Q: The target is the baseplate wedge subunit from Caudoviricetes, with this sequence: MIFTSFLPIEYAGHPTADIFHNFKMYVDQASKDLILRDYMIEGSDRPELVSWKLYNDSQYYWVLLMLNAIYDPYHGWIKSQEAVHQSSEYRYKETGGVYHTAYHINDRGKRYYNLYEDDRFPGHWYDKSDHAKEFLQYKGTLVPVSIIEDELNKNEQKRIIKIIAPGDINSFISSLRRIIGSIK

The starting minibinder is: QSSSSGEEDLLDIIQEAFHRRYERNYRRYDRGDDDDEAEDDDERGKEEFMEDLMEVLERAQRRRQ

The predicted pose of the binder on its target:
Amino acid sequence: MIFTSFLPIEYAGHPTADIFHNFKMYVDQASKDLILRDYMIEGSDRPELVSWKLYNDSQYYWVLLMLNAIYDPYHGWIKSQEAVHQSSEYRYKETGGVYHTAYHINDRGKRYYNLYEDDRFPGHWYDKSDHAKEFLQYKGTLVPVSIIEDELNKNEQKRIIKIIAPGDINSFISSLRRIIGSIK
Amino acid sequence: QSSSSGEEDLLDIIQEAFHRRYERNYRRYDRGDDDDEAEDDDERGKEEFMEDLMEVLERAQRRRQ
Repeated sequence: MIFTSFLPIEYAGHPTADIFHNFKMYVDQASKDLILRDYMIEGSDRPELVSWKLYNDSQYYWVLLMLNAIYDPYHGWIKSQEAVHQSSEYRYKETGGVYHTAYHINDRGKRYYNLYEDDRFPGHWYDKSDHAKEFLQYKGTLVPVSIIEDELNKNEQKRIIKIIAPGDINSFISSLRRIIGSIK
Repeated sequence: QSSSSGEEDLLDIIQEAFHRRYERNYRRYDRGDDDDEAEDDDERGKEEFMEDLMEVLERAQRRRQ
């Protein structure tokens, strides 16, 4: 098959660069008069299953992705714990594995990176490059958080997403179609 | 213009681009292997979406000829 040179910049009088650049903005515009809902994803439901549960139609998964600015569902959508373990073990296999400490946290959840504790004076924490212990970085108790714990926690932060209410989905789609169709 | 007469509209074309991206990303997810970098997903995702949409638009223009 011969690839013909078409100008992909415009389609039916619409500049495609504006569509690409602004699609999230048009989604937001179509939803501006709607009250978006928070939705807690059950387990590791994929976007099409969540769309089916909400709208009785799997085709609206892209609405869920765009409302939440998820352009790459592999990285932006919640995974099962098993998938998080597998991807993390693969990613960190050459750098000491997933059980190394990623950071420490204090009792208020603040994170401290690249610290070690002085064995002779518990509760005194220094940067790992500070071999002479000249610059105390933290005094108190810090709890280590492993790489795998951090990865699982980041994954759980993706559990709550914004959705178009089920009763509003058709109105949203109609509004979005009008907005996109009017681009000059 | 033909866009008002019931030919493929822009949203349908964009939905096709999402479908192509989703199948590609779904295949990566099922394997769970070669994970590049979790923190640069937004920029790469926008560029891949753009490429897919351009491909779909090129096919739509060929059909109009």

A: All structures and binding effects here are computed predictions that experiments would have to confirm.

Q: What does Q15N+A38E do to the binder?

A: It comes out behind in the prediction, so the starting design stays the parent. Binder Q15, in the first helix, packs against and hydrogen-bonds to target W62, while loop residue A38 only grazes target H75 and R91. The candidate cannot be placed reliably on the target, so its contacts offer no explanation.

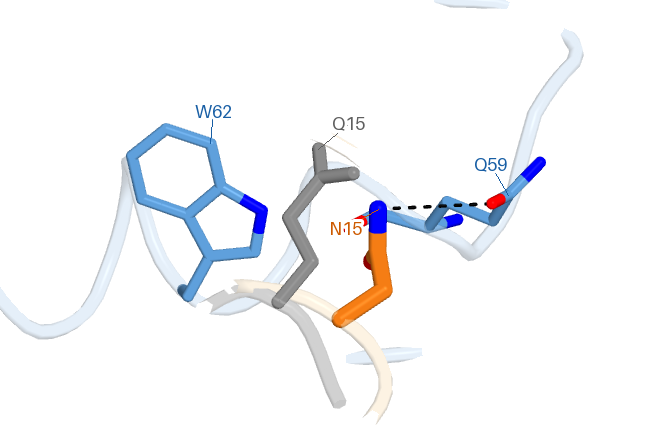
Q15N near target Q59 and W62, with the old side chain gray, the new one orange and target residues blue. The close-ups each come from a single predicted structure, whose polar contacts are dashed; the discussion ignores those that don't recur across predictions.

Q: How about R28M+D33N+D34H?

A: The prediction puts it level with the parent, which is kept. Binder R28 rests against target Y74, whereas methionine finds no lasting partner. Loop positions 33 and 34 only brush the target before and after, which may be why removing their charges matters little.

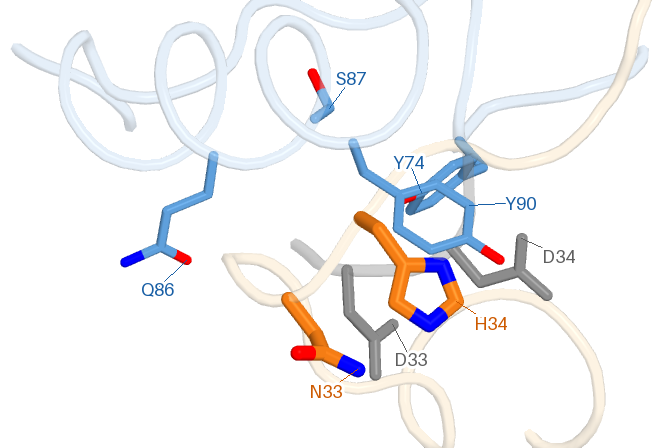
D33N and D34H with target Y74, Q86, S87 and Y90, the old binder overlaid on the new pose.

Q: What happens with K46L?

A: This candidate comes out far ahead in the prediction and becomes the parent. Both side chains pack against target Y71 from the second helix, but leucine probably suits that aromatic surface because it brings no charge to bury. Binder F18 also gains packing with target L65 and Y71, although binder Q15 loses its hydrogen bond to target W62.

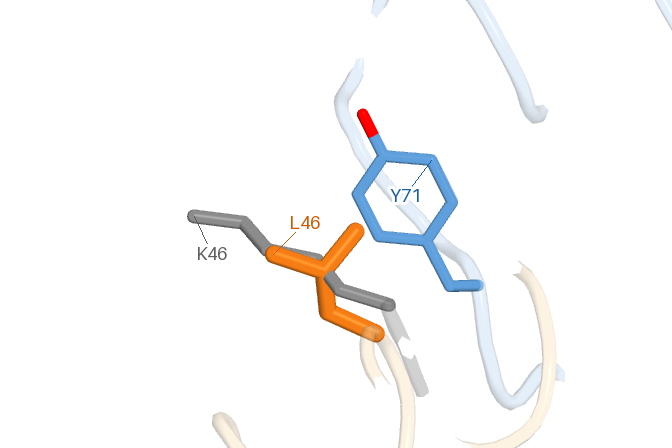
K46L beside target Y71.

Q: And E37D+M50L?

A: It is a predicted tie, and the parent stays. In the loop, D37 keeps the contact with target H75 and adds a hydrogen bond to it. In the second helix, M50 lies against target F20 and F23, while leucine reaches only F20, apparently an adequate hydrophobic substitute.

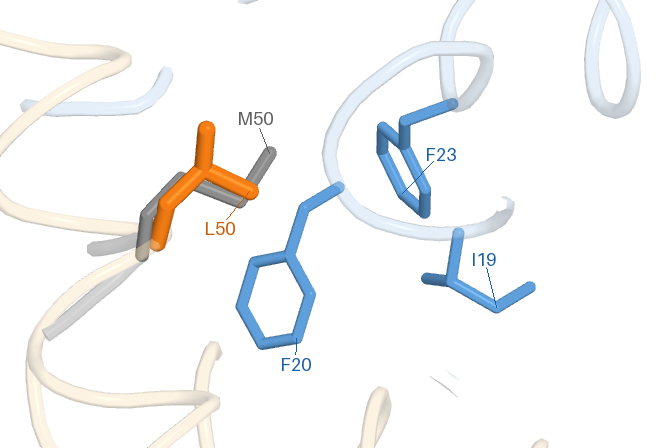
M50L with target I19, F20 and F23.

Q: Where does Y22K+D34F+M54R land?

A: Far behind in the prediction, so it is dropped. Binder Y22, in the first helix, contacts target P47, E48, Y61 and P73. Lysine keeps E48 and Y61, swapping a hydrogen bond to E48 for a salt bridge. Binder F34 gains target S87 and Y90, while position 54 trades target F6 and F20 for I9. Losing the tyrosine ring may be costly, but this combination cannot establish that.

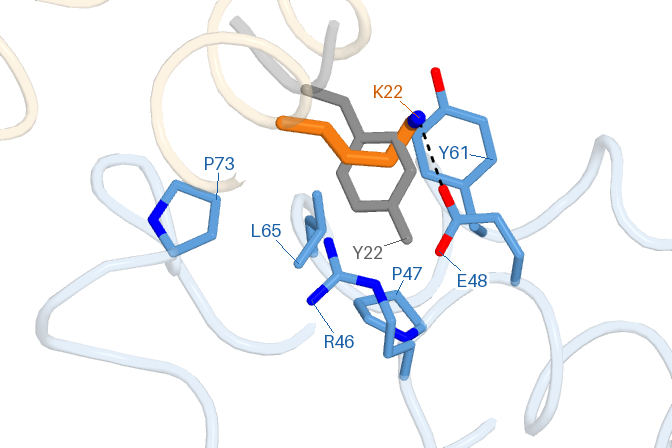
Y22K among target R46, P47, E48, Y61, L65 and P73.

Q: What about M50E+M54R?

A: The pair falls far behind the parent in the prediction. These second-helix methionines together cover target F6, F20 and F23. Glutamate retains only F20, and arginine scarcely reaches it. Charged groups are probably poor partners for this oily patch, though the two edits need not be equally responsible.

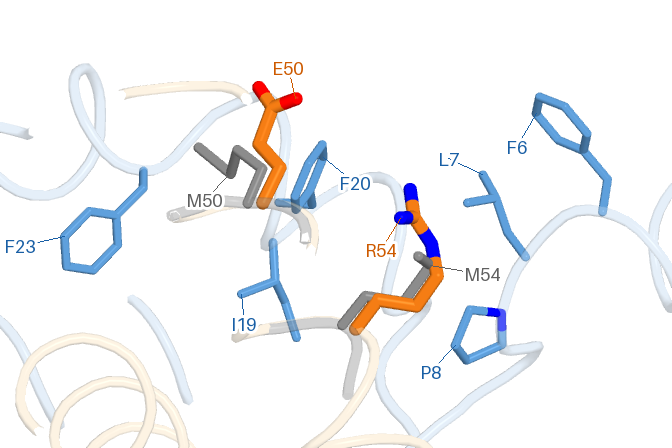
M50E and M54R with target F6, L7, P8, I19, F20 and F23.

Q: How does N25A+R28Y+Q61A fare?

A: It comes out ahead in the prediction, and all three edits carry forward. In the first helix, A25 packs against target P73 and Y74 as asparagine did, while Y28 only skims Y74. In the second, A61 loosens the contact with target Y11. These thinner contacts do not explain the gain; alanine's preference for helices might contribute.

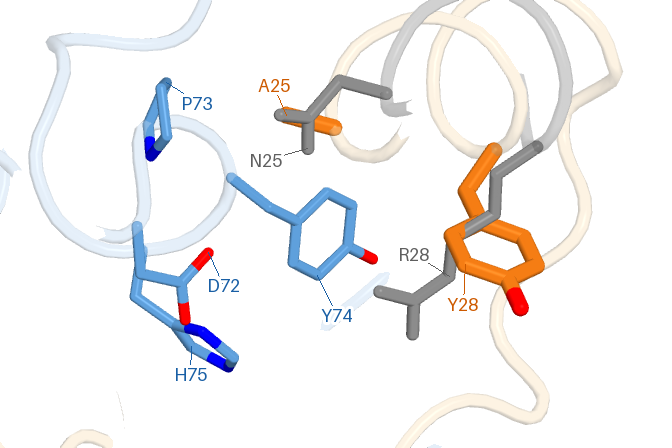
N25A and R28Y beside target D72, P73, Y74 and H75.

Q: What does M50W do?

A: The prediction places it behind, so methionine stays. In this parent, binder M50 packs against target F20, and tryptophan reaches F23 as well. Elsewhere, binder Y22 replaces Y26 against target P47. Despite the added contact, the large, rigid ring may fit the patch less comfortably than a slimmer chain.

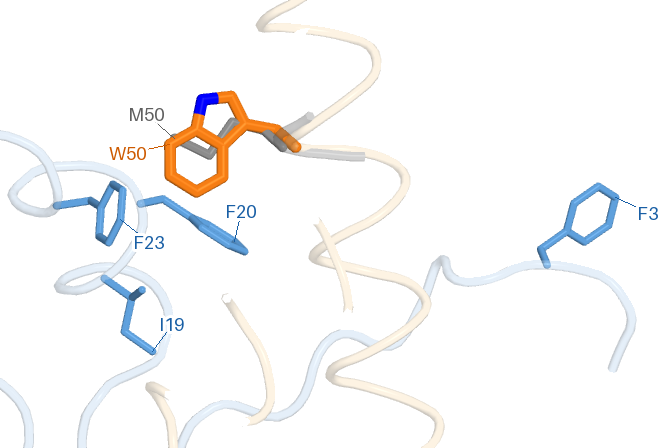
M50W with target F3, I19, F20 and F23.

Q: And Y28R+D34F?

A: This one comes out ahead in the prediction and is the new parent. The restored R28 again packs against target Y74. At binder position 34, aspartate's hydrogen bond to target Y74 and contacts with S87 and Y90 give way to phenylalanine packing against Y74, A83, Q86 and S87. Broader packing plausibly helps, but neither edit can take sole credit.

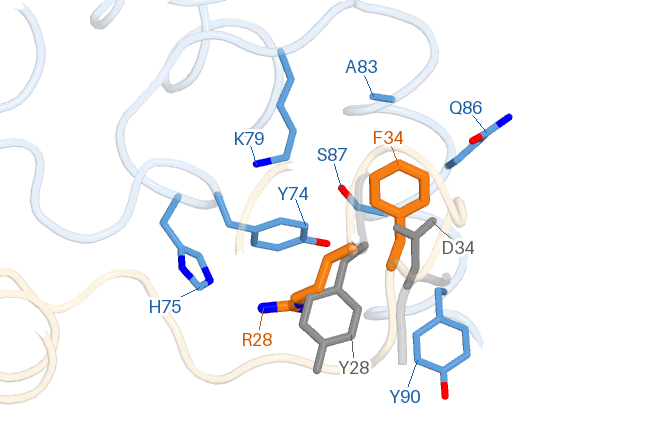
Y28R and D34F with target Y74, H75, K79, A83, Q86, S87 and Y90.

Q: What comes of D35E+M50L?

A: It comes out even in the prediction and is not adopted. Either acidic side chain at loop position 35 rests against target Y90. Binder L50 again keeps target F20 and gives up F23, suggesting that this particular F23 contact is dispensable.

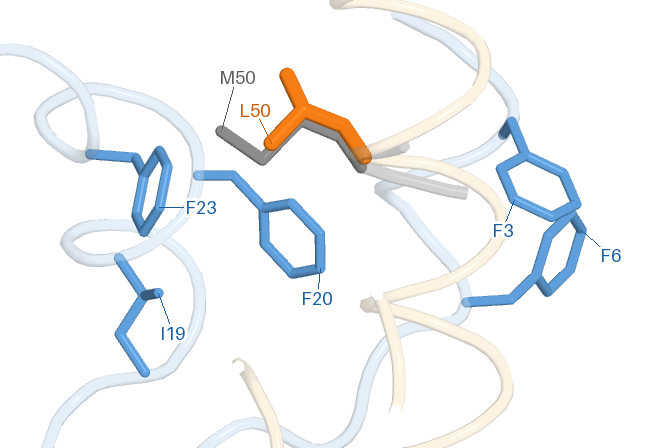
M50L among target F3, F6, I19, F20 and F23.

Q: How does E37D do alone?

A: The prediction is essentially unchanged, and the parent remains. Both versions of this loop residue merely graze target R91, so shortening the side chain while keeping its charge probably disturbs little.

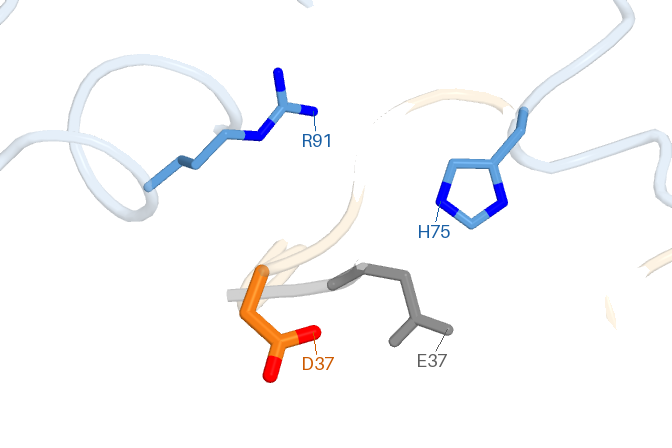
E37D near target H75 and R91.

Q: What about Y29Q?

A: It draws level in the prediction, so tyrosine is retained. From the first helix, Y29 packs against target K79 and A83 and hydrogen-bonds to S80. Glutamine loses those bonds and lies against target Y74 and K79. Nearby loop contacts also rearrange, which may compensate.

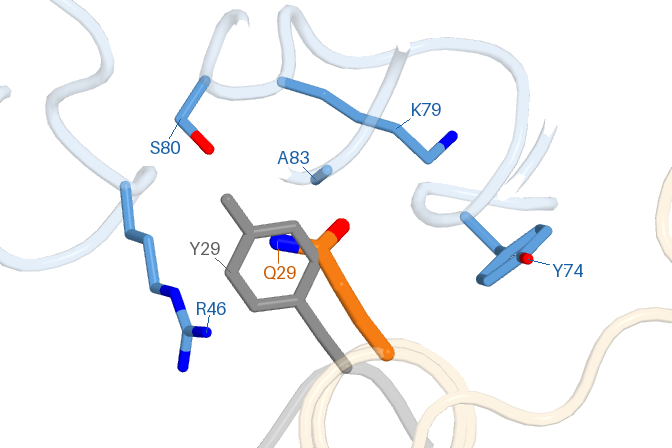
Y29Q with target R46, Y74, K79, S80 and A83.

Q: How does M50L+M54R compare?

A: It comes out on a par with the parent in the prediction, and neither edit is kept. Binder L50 holds target F20 without F23, while R54 loses methionine's packing against target F6, I9 and F20. Since arginine is tolerated here, glutamate at 50 looks the likelier cause of the M50E+M54R setback, although the parent has since changed.

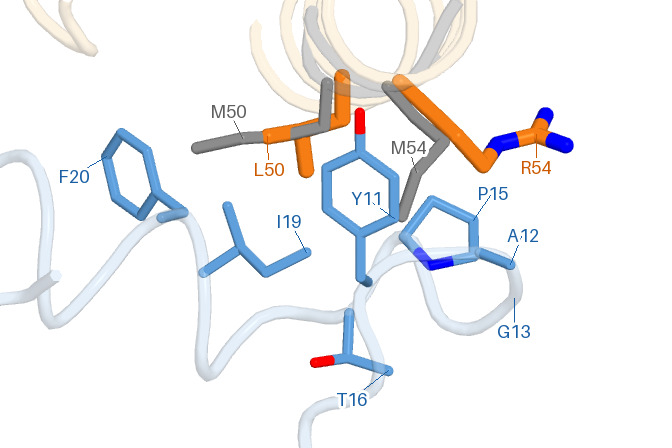
M50L and M54R with target Y11, A12, G13, P15, T16, I19 and F20.

Q: What happens with G6A+R21Q+Y22K?

A: The candidate ends up far behind in the prediction and is discarded. Loop position 6 has no stable target contact either way. Glutamine loses binder R21's hydrogen bond to the backbone of target Y71, and K22 again pairs with target E48. The binder shifts, and its D9 and D12 lose their salt bridges to target R177. Both candidates containing Y22K suggest that a salt bridge cannot replace the ring, though neither isolates the edit.

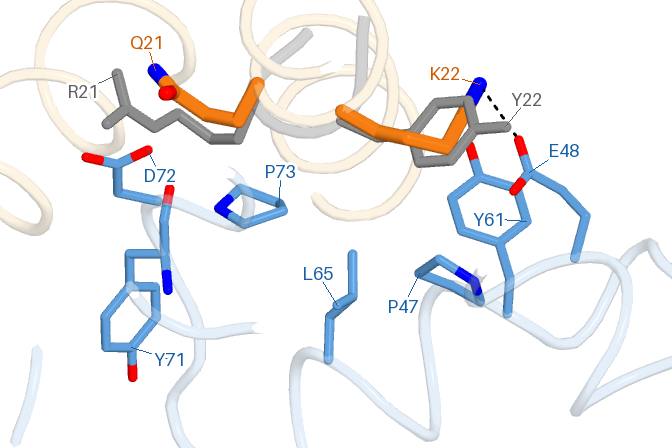
R21Q and Y22K with target P47, E48, Y61, L65, Y71, D72 and P73.

Q: And D35E by itself?

A: It is level in the prediction, leaving the parent in place. The longer side chain has only a glancing contact with target Y90, which binder F34 now packs against. The loop also loses a hydrogen bond to target Y74 and gains one to S87, so the changes may cancel.

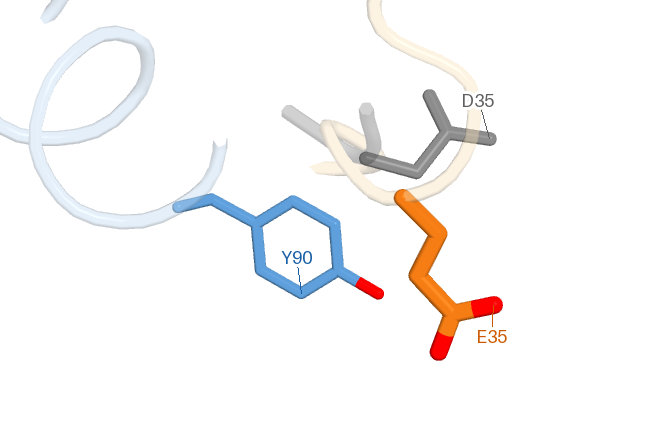
D35E beside target Y90.

Q: Where does D40Y+M54R come out?

A: About even in the prediction, so the parent stands. In the loop, tyrosine keeps aspartate's contact with target H75 and adds D72. Binder R54 retains target F20 but loses F6 and I9. The edits could offset each other, or both could matter little.

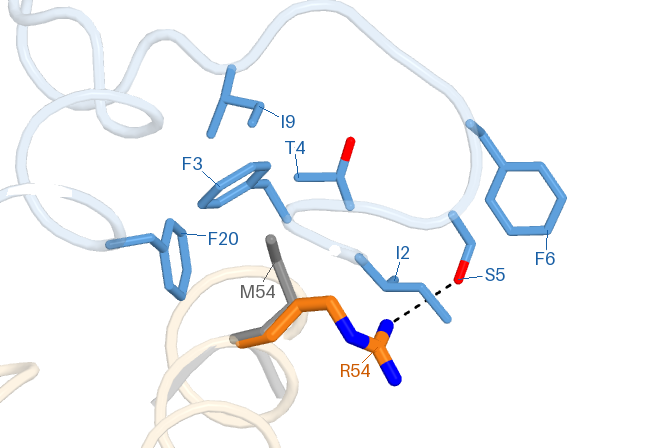
M54R with target I2, F3, T4, S5, F6, I9 and F20.

Q: Which design is best overall?

A: The one carrying N25A+D34F+K46L+Q61A, which comes out far ahead of the start in the prediction and has a confidently modelled interface: QSSSSGEEDLLDIIQEAFHRRYERAYRRYDRGDFDDEAEDDDERGLEEFMEDLMEVLERAARRRQ

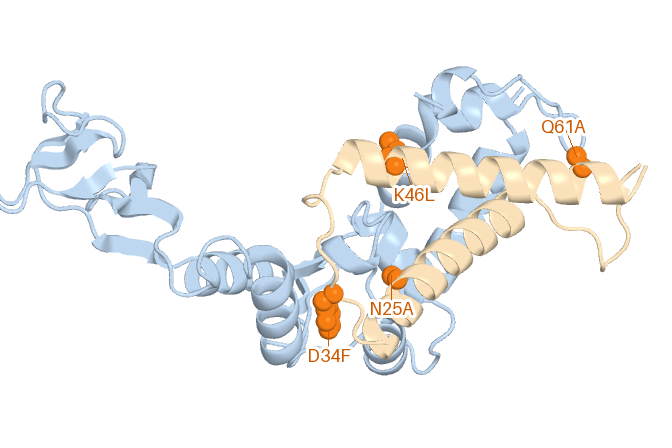
The final complex, with the target pale blue, the binder pale orange and the side chains changed by N25A+D34F+K46L+Q61A as orange spheres.

Q: What does this target want from a binder?

A: The predictions favor hydrophobic side chains against its aromatic surfaces. The clearest case is leucine at binder position 46, against target Y71. Position 50 suits methionine or leucine against target F20. Alanines at 25 and 61, and F34 alongside R28 near target Y74, are favored too, but the evidence comes only from combined edits.

Unedited residues carry much of the modelled interface. Binder L10 and L57 meet target Y11, binder L11 and F18 meet target W62, and binder D9 and D12 form salt bridges with target R177.

The predictions also favor keeping binder Y22 against target E48 and Y61, R21 by target Y71 and, more tentatively, Q15 against target W62. They argue against tryptophan at 50, and probably against glutamate there or lysine at 22. Binder positions 29, 35, 37, 40 and 54 appear more forgiving, though the substitutions tried there bring no predicted gain.